User: My target is a hemerythrin family protein from Aquificaceae, and I have a 66-residue minibinder for it.

Target sequence: MDKDHQRLVELLNKVYELLREGKSSEAEEFFSKELVAWVEYHLAREEKFMQAIGYPEFERHKKAHENFRKVILDLLPHVEKGDHHAFRESLALAWGWLAGHIAKVDKKYGEFARERGLIA

Starting binder: MSREERLARLAKMAEYWQRKFEDLLEEYEEKVKTEDKKEVEKEMDKKMLPIMEAMLKIHREMLKLQ

Here is the predicted structure of the unmutated complex.
């Protein structure tokens, strides 16, 4: 989990640096290829972990993941066509949702797993 | 201040900047109705960079506490 959060911050920092340097096309390409793929990887890992530890709200979290995936997948074709607003909208949604999601993960199911001795 | 309290404060700060990000997107949607789309995009990119920088700093601090 800590490694996943660190990778997200590094990926978002790369997008930020590319935009700061005026490389908007590179930032959009990096976002659609690297960040989106990483988000899918992370959500799938989290679902497997929640299921493995018997987390009571697993189905509710899975539904939230499915909704987030749908929003990104609906926007991605527009980003690939060069819709710069769709890119910015996708970036804002990914950042806000993942930031809030990570805070919830540390608090809710981390406590559940620690109480059952599944992690430290 | 406990680790949990520090993380909660950082999460609230991140929420503030996320709201600023969303407000900027709303501003863009209104401006493109009457202004040149490419010029509005350049302006929004400039305003977006400080928001992204602030959010990156907050998340780096959260990582130090994890």
């Amino acid at each position: 989990m800590d490694k996943d959060h660190q990778r997200l911050v590094e990926l978002l920092n790369k997008v930020y640096e590319l935009l700061r340097e005026g490389k908007s096309s590179e930032a959009e390409e990096f976002f659609s290829k690297e960040l989106v793929a990483w988000v899918e990887y992370h959500l799938a890992r989290e679902e497997k972990f929640m299921q493995a530890i018997g987390y009571p709200e697993f189905e509710r979290h899975k539904k939230a993941h499915e909704n987030f995936r749908k929003v990104i997948l609906d926007l991605l074709p527009h980003v690939e066509k060069g819709d710069h607003h769709a890119f910015r909208e996708s970036l804002a949604l990914a950042w806000g949702w993942l930031a809030g999601h990570i805070a919830k993960v540390d608090k809710k199911y981390g406590e559940f797993a620690r109480e059952r001795g599944l992690i430290a | 201040m406990s680790r949990e309290e520090r993380l909660a404060r950082l999460a609230k700060m991140a929420e503030y900047w996320q709201r600023k990000f969303e407000d900027l997107l709303e501003e863009y949607e209104e401006k493109v109705k009457t202004e040149d789309k490419k010029e509005v995009e350049k302006e929004m990119d400039k305003k977006m960079l400080p928001i992204m920088e602030a959010m990156l700093k907050i998340h780096r601090e959260m990582l130090k506490l994890q």

Where does the binder sit?

Reply: It lays two helices across a helical face of the target. The middle of the site is largely hydrophobic, formed by target residues including Y16, L19, L91 and W95. The target's H84, H85 and R88 lie at one end, and its H5 and Q6 at the other. All structures and binding effects here are computed predictions, not experimental results.

User: What does E41D, in the binder's second helix, do?

Reply: The modelled interaction gets stronger, and this candidate becomes the current lead. Binder E41 rests against target H84 and R88. The shorter aspartate stays against H84 and forms both a salt bridge and a backbone hydrogen bond with R88, while binder M44 also settles against that arginine. The charge is unchanged, so the gain probably comes from placing it better.

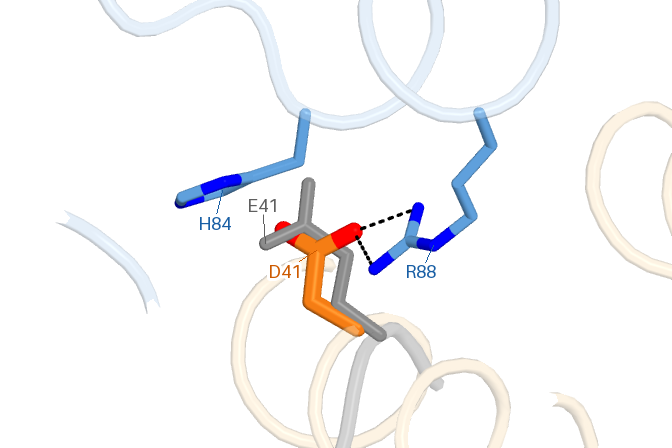
E41D beside target H84 and R88, with the old side chain in gray, the new one in orange and target residues in blue. The close-ups each come from a single predicted structure, whose polar contacts are dashed; the text follows the consensus of the predictions, so the two can differ.

User: With D41 carried forward, how does F21I+L25H+L49W fare?

Reply: It makes the modelled interaction far weaker. In the current lead, first-helix F21 lies on target L91, A92 and W95, and binder L25 on target H85, R88 and E89. Second-helix L49 meets target Y16, L19 and R20. The candidate cannot be placed reliably, so its contacts are unknown, though reshaping these packed side chains together may spoil the fit.

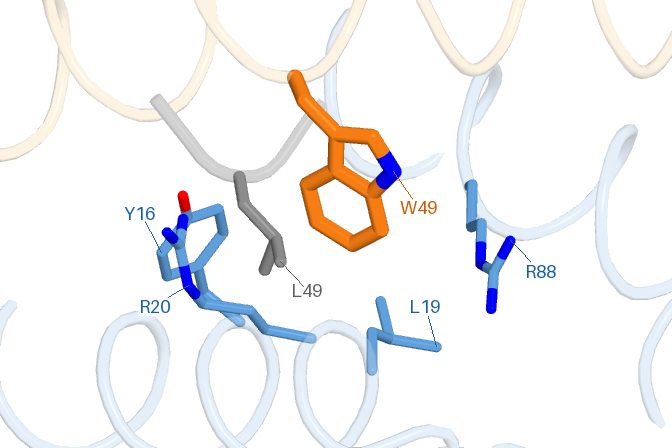
L49W with target Y16, L19, R20 and R88.

User: What about E39D in the second helix?

Reply: The modelled interaction is essentially unchanged, so the current lead stays. Neither glutamate nor aspartate makes lasting contact with the target here, which likely explains why shortening the side chain matters little.

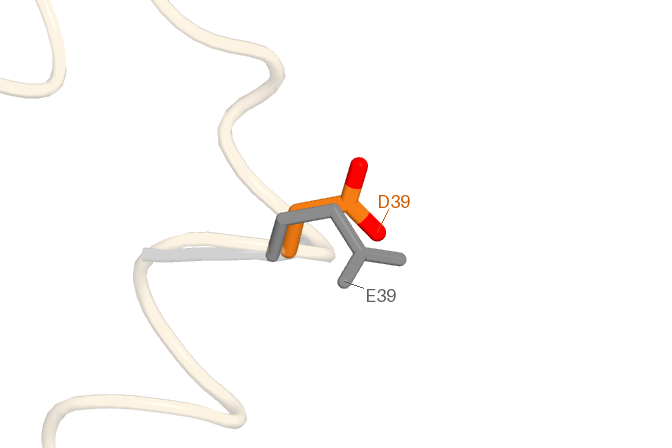
E39D, with no target residue near enough to be drawn.

User: And L56N, further along that helix?

Reply: The modelled interaction gets weaker. Binder L56 nestles among target L12, N13, Y16 and W95, whereas asparagine touches only N13, to which it hydrogen bonds. The two side chains are similar in size, which suggests that the new polar bond does not repay the lost hydrophobic packing.

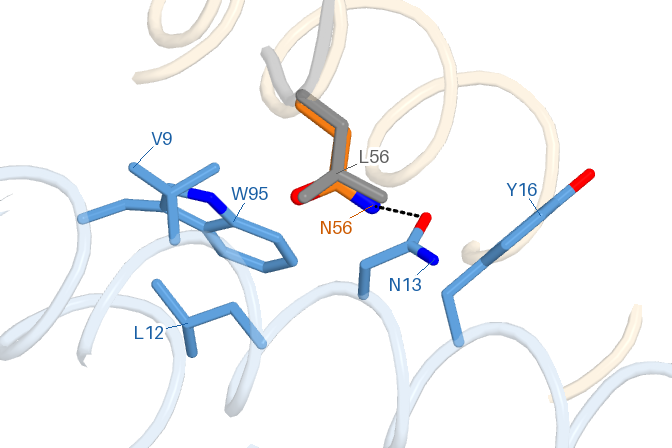
L56N among target V9, L12, N13, Y16 and W95.

User: What happens with Y28L+L56H+H59F?

Reply: A much weaker modelled interaction results. In the first helix, L28 loses the tyrosine's contact with target H85. In the second, H56 keeps only target N13, while F59 retains target W95, L98 and A99 and adds V9. Binder D45 gains a hydrogen bond to target S24, but binder R60 loses its bond to target N13, and binder L25 leaves target H85 and E89. The lost packing at position 56 echoes L56N and may contribute, though its share is not isolated.

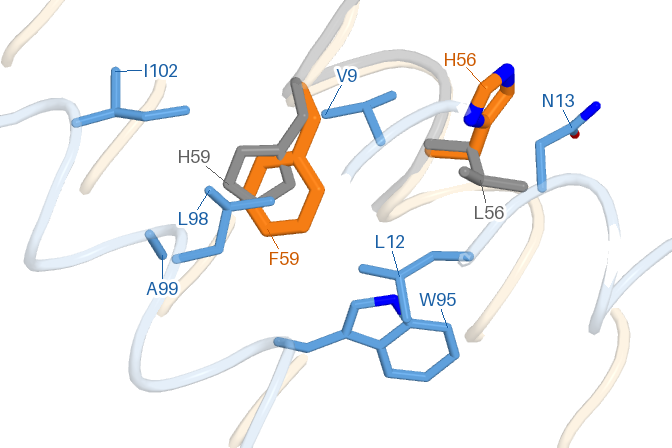
H59F and L56H with target V9, L12, N13, W95, L98, A99 and I102.

User: How does Y28H+D45L+L63E compare with the current lead?

Reply: Its modelled interaction is far weaker, and no dependable bound arrangement emerges. In the current lead, binder Y28 touches target H85, binder D45 forms a salt bridge with target R88, and binder L63 lies against target H5, Q6 and V9. Leucine cannot keep that bridge, and glutamate puts a charge where a nonpolar side chain fits. Either could hurt, as could Y28H.

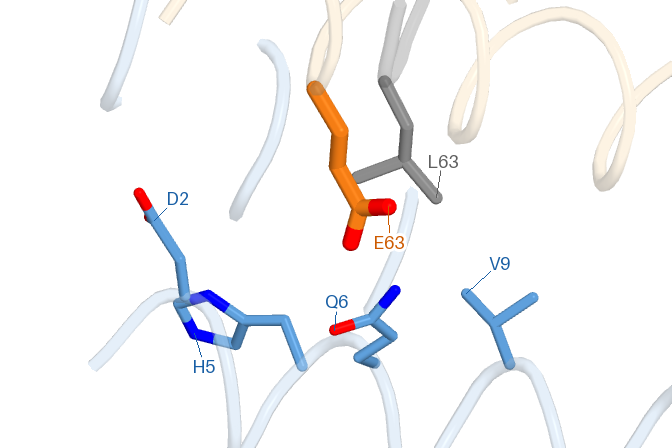
L63E near target D2, H5, Q6 and V9.

User: What does E22D do in the first helix?

Reply: It leaves the modelled interaction about the same and is not kept. Binder E22 has no consistent partner, and aspartate only grazes target A92, so the position seems peripheral.

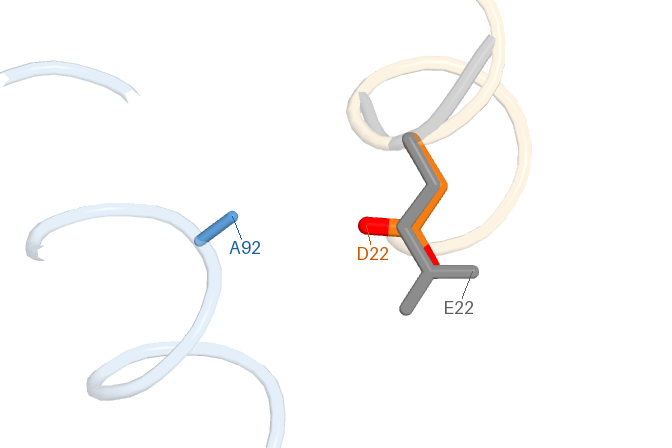
E22D next to target A92.

User: And F21V+E29T+E53I?

Reply: The modelled interaction weakens sharply. These mutations replace binder F21's ring on target L91, A92 and W95, binder E29, which hydrogen bonds to target H85, and binder E53, which leans on target Y16. The candidate's position is too uncertain for new contacts to explain the result. All three new residues are beta-branched, which helices tend to disfavor, and valine may underfill the ring's space.

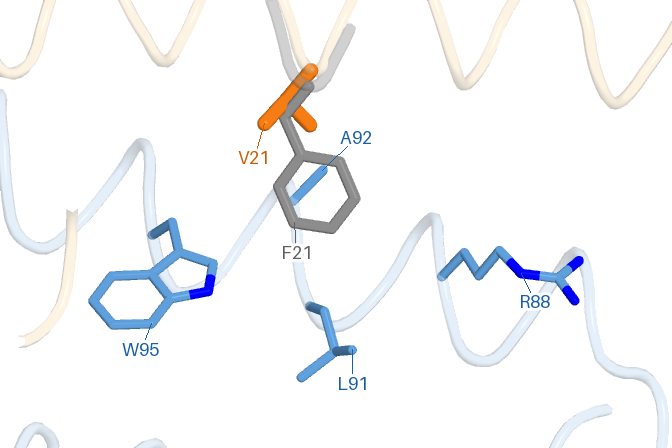
F21V with target R88, L91, A92 and W95, the candidate laid onto the earlier design's pose.

User: What about L63I, near the end of the second helix?

Reply: There is no appreciable change in the modelled interaction, and the current lead keeps leucine. Isoleucine meets the same target residues, H5, Q6 and V9, so this spot appears to accept either shape of nonpolar side chain.

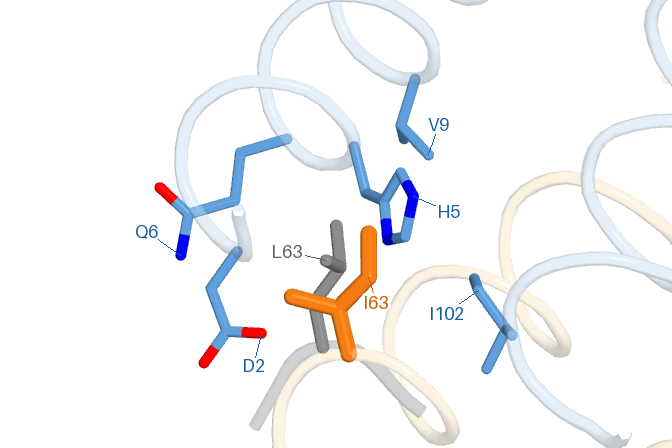
L63I with target D2, H5, Q6, V9 and I102.

User: How does L25K+M44Y+D45Y turn out?

Reply: The modelled interaction becomes much weaker. Binder K25 gives up the leucine's packing on target H85, R88 and E89 and merely brushes L93. Binder Y44 only skims target R88 and A92, where methionine rests firmly on R88. Binder Y45 lies against target L19 and R88 but cannot form the salt bridge. Binder Q18 also loses its hydrogen bonds to the target backbone at A92 and G96, as does binder E29 to target H85. Such scattered losses suggest that the whole binder shifts.

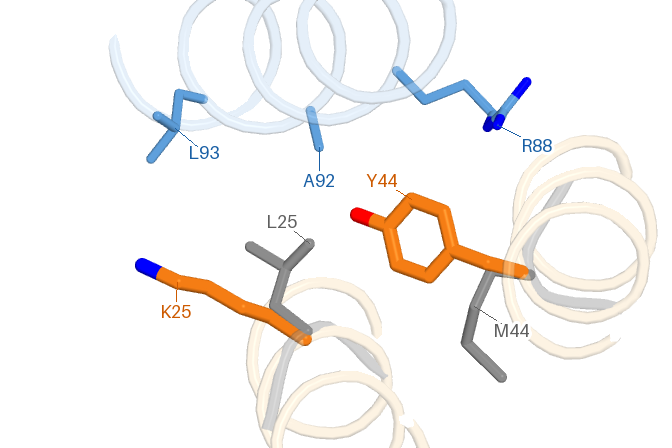
L25K and M44Y with target R88, A92 and L93, the old binder laid onto the new pose.

User: What comes of F21I+M44Q+L63A?

Reply: This candidate weakens the modelled interaction. Binder I21 keeps target A92 and W95 but no longer reaches L91, and binder A63 keeps target H5 but loses Q6 and V9. Binder Q44 rests on target R88, as methionine does. Thinner packing from the smaller side chains is a plausible cause, although the mutations' effects cannot be separated.

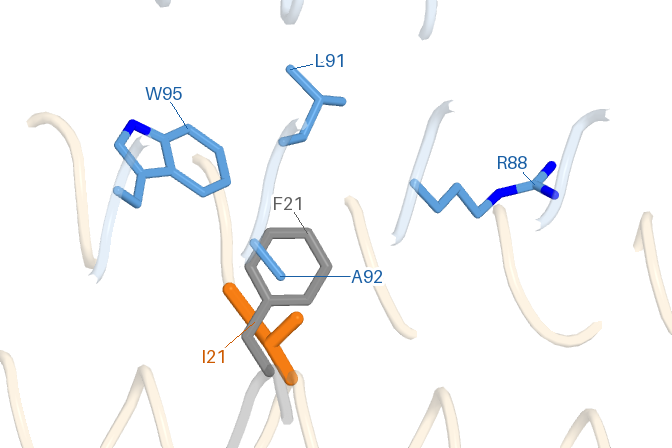
F21I beside target R88, L91, A92 and W95.

User: And L25Y+L56M+R60M?

Reply: The modelled interaction is far weaker, with no trustworthy placement of the binder. The mutations alter binder L25 against target H85, R88 and E89, binder L56 against target L12, N13, Y16 and W95, and binder R60, which hydrogen bonds to target N13. Tyrosine might crowd the space that leucine fills, but without new contacts the cause remains open.

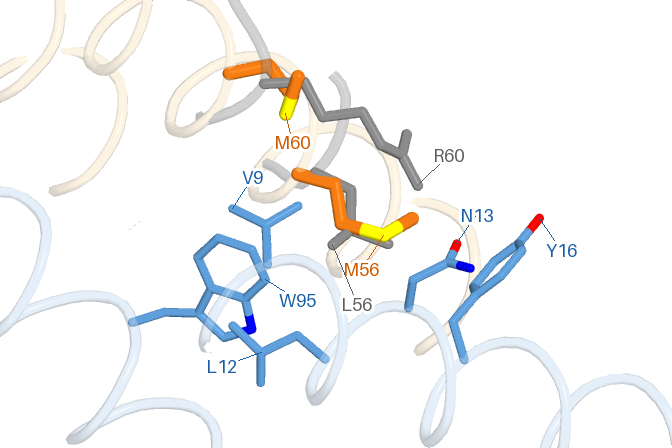
L56M and R60M with target V9, L12, N13, Y16 and W95.

User: What is the effect of E29L+M52Y+H59T?

Reply: Together they make the modelled interaction weaker. Binder L29 still touches target H85 but loses the hydrogen bond. In the middle of the site, binder Y52 keeps target V15, Y16 and L91, trades L19 for L12 and W95, and hydrogen bonds to the L12 backbone, while binder L56 loses touch with L12. Binder T59 keeps target W95 and L98 but not A99. Binder L63 and Q66 newly reach target I102, yet the gains apparently fail to offset the losses.

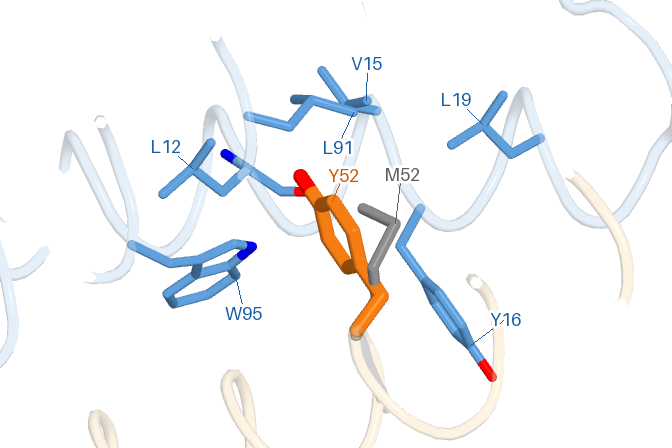
M52Y among target L12, V15, Y16, L19, L91 and W95.

User: How about E29Q+R60M+Q66S?

Reply: The modelled interaction holds about level, so the current lead stands. Binder Q29 keeps the hydrogen bond to target H85 and removes a negative charge near target E89. Binder M60 swaps a hydrogen bond to target N13 for packing on V9 and N13. At the binder's tip, S66 grazes only target D2, where glutamine also brushes H5 and I102. Binder Q18 and L25 lose packing on target G96 and H85, respectively. Small gains and losses may cancel.

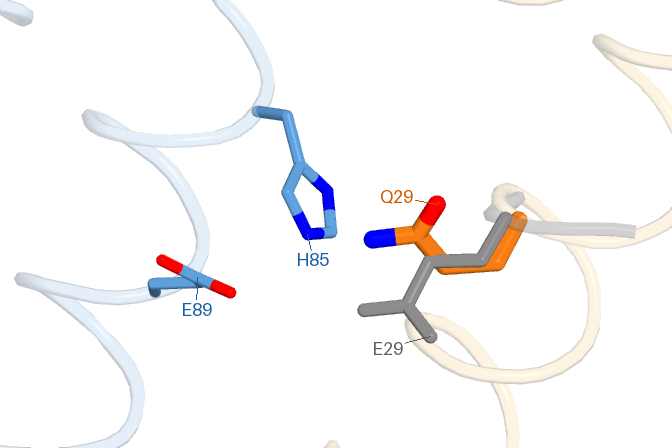
E29Q with target H85 and E89.

User: What does Y28F do in the first helix?

Reply: Little changes in the strength of the modelled interaction, and tyrosine stays. Without the hydroxyl, binder F28 has no lasting contact with target H85, and binder L25 slips off target H85 and E89. Those particular contacts therefore seem to contribute little.

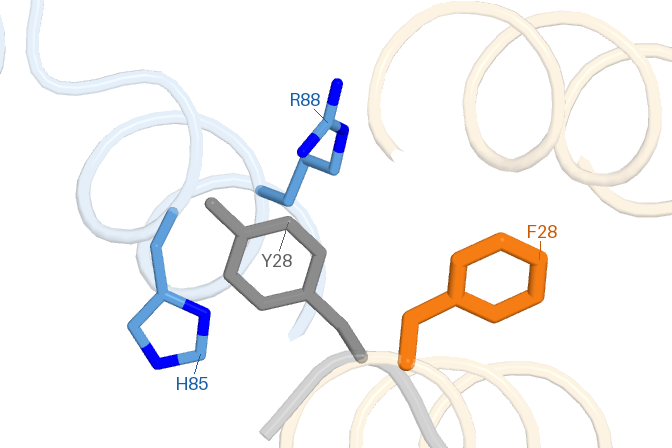
Y28F near target H85 and R88.

User: And W17R, in the same helix?

Reply: The modelled interaction stays much as it is, and the mutation is not carried forward. Neither side chain engages the target steadily, which probably explains why such different chemistry is tolerated. Binder M44 loses contact with target R88 at no evident cost.

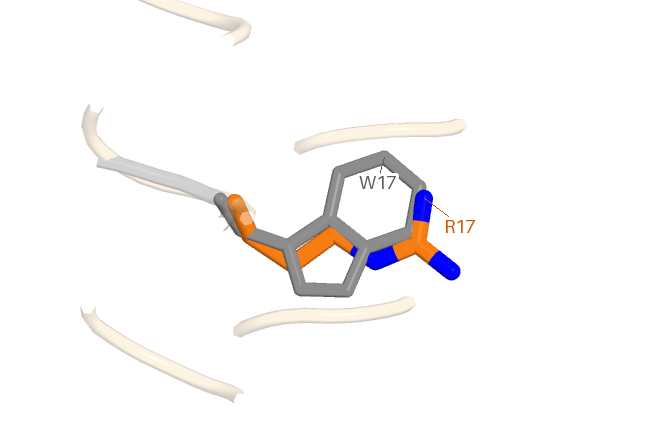
W17R, with no target residue close enough to show.

User: What happens with M55L+L56I+H59Y in the second helix?

Reply: The modelled interaction gets stronger, making this candidate the current lead. Binder L55 lies on target W95 as methionine does, and binder I56 keeps target N13, Y16 and W95 while losing L12. Binder Y59 retains target W95, L98 and A99 and extends to I102.

Elsewhere, binder D45 gains a hydrogen bond to target S24, binder R60 a salt bridge with target E10, and binder L63 a contact with target I102. Binder Q18 loses its hydrogen bonds to the target backbone and its packing on G96. A larger ring at position 59 with nonpolar neighbors may cover this hydrophobic patch better, but no single mutation can take the credit.

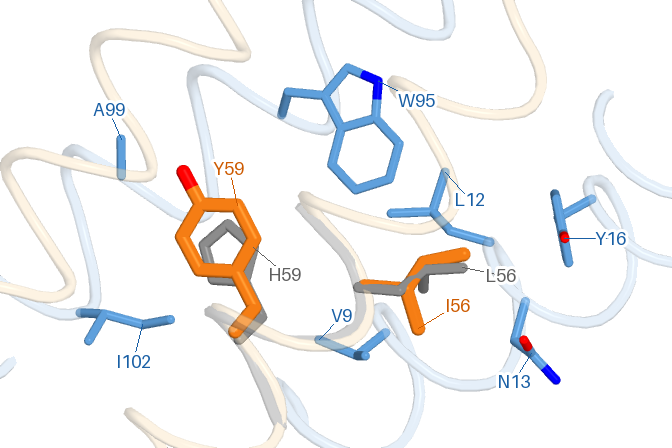
L56I and H59Y with target V9, L12, N13, Y16, W95, A99 and I102.

User: Which design is best overall?

Reply: It is the one carrying E41D+M55L+L56I+H59Y. Its modelled interaction is far stronger than the starting binder's, and its interface is predicted with confidence.

Final binder: MSREERLARLAKMAEYWQRKFEDLLEEYEEKVKTEDKKEVDKEMDKKMLPIMEALIKIYREMLKLQ

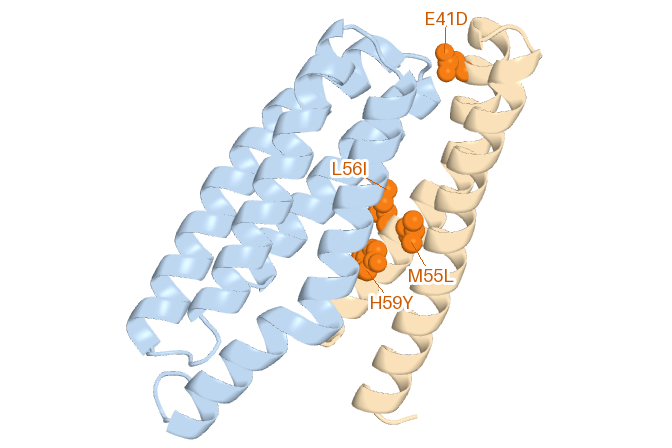
The whole final complex, with the target in pale blue, the binder in pale orange and side chains that differ from the start as orange spheres.

User: So what does this target want from a binder?

Reply: The predictions favor a nonpolar core. Binder L49, M52, L55 and I56 cover the surface around target Y16, L19 and W95, flanked by aromatic rings: binder F21 on target L91, A92 and W95, and binder Y59 reaching from target W95 to I102.

Around that core they favor complementary charges, with aspartates at binder positions 41 and 45 pairing with target R88. Binder R60 pairs with target E10, although one candidate replaces that arginine at no net cost. The substitutions tried singly at binder positions 17, 22, 28, 39 and 63 are tolerated.

The clearest thing to avoid is a polar side chain at binder position 56. The predictions also disfavor shrinking binder F21, replacing binder L25, removing the charge of binder D45, and making position 63 tiny or acidic, though these warnings rest only on candidates with several mutations.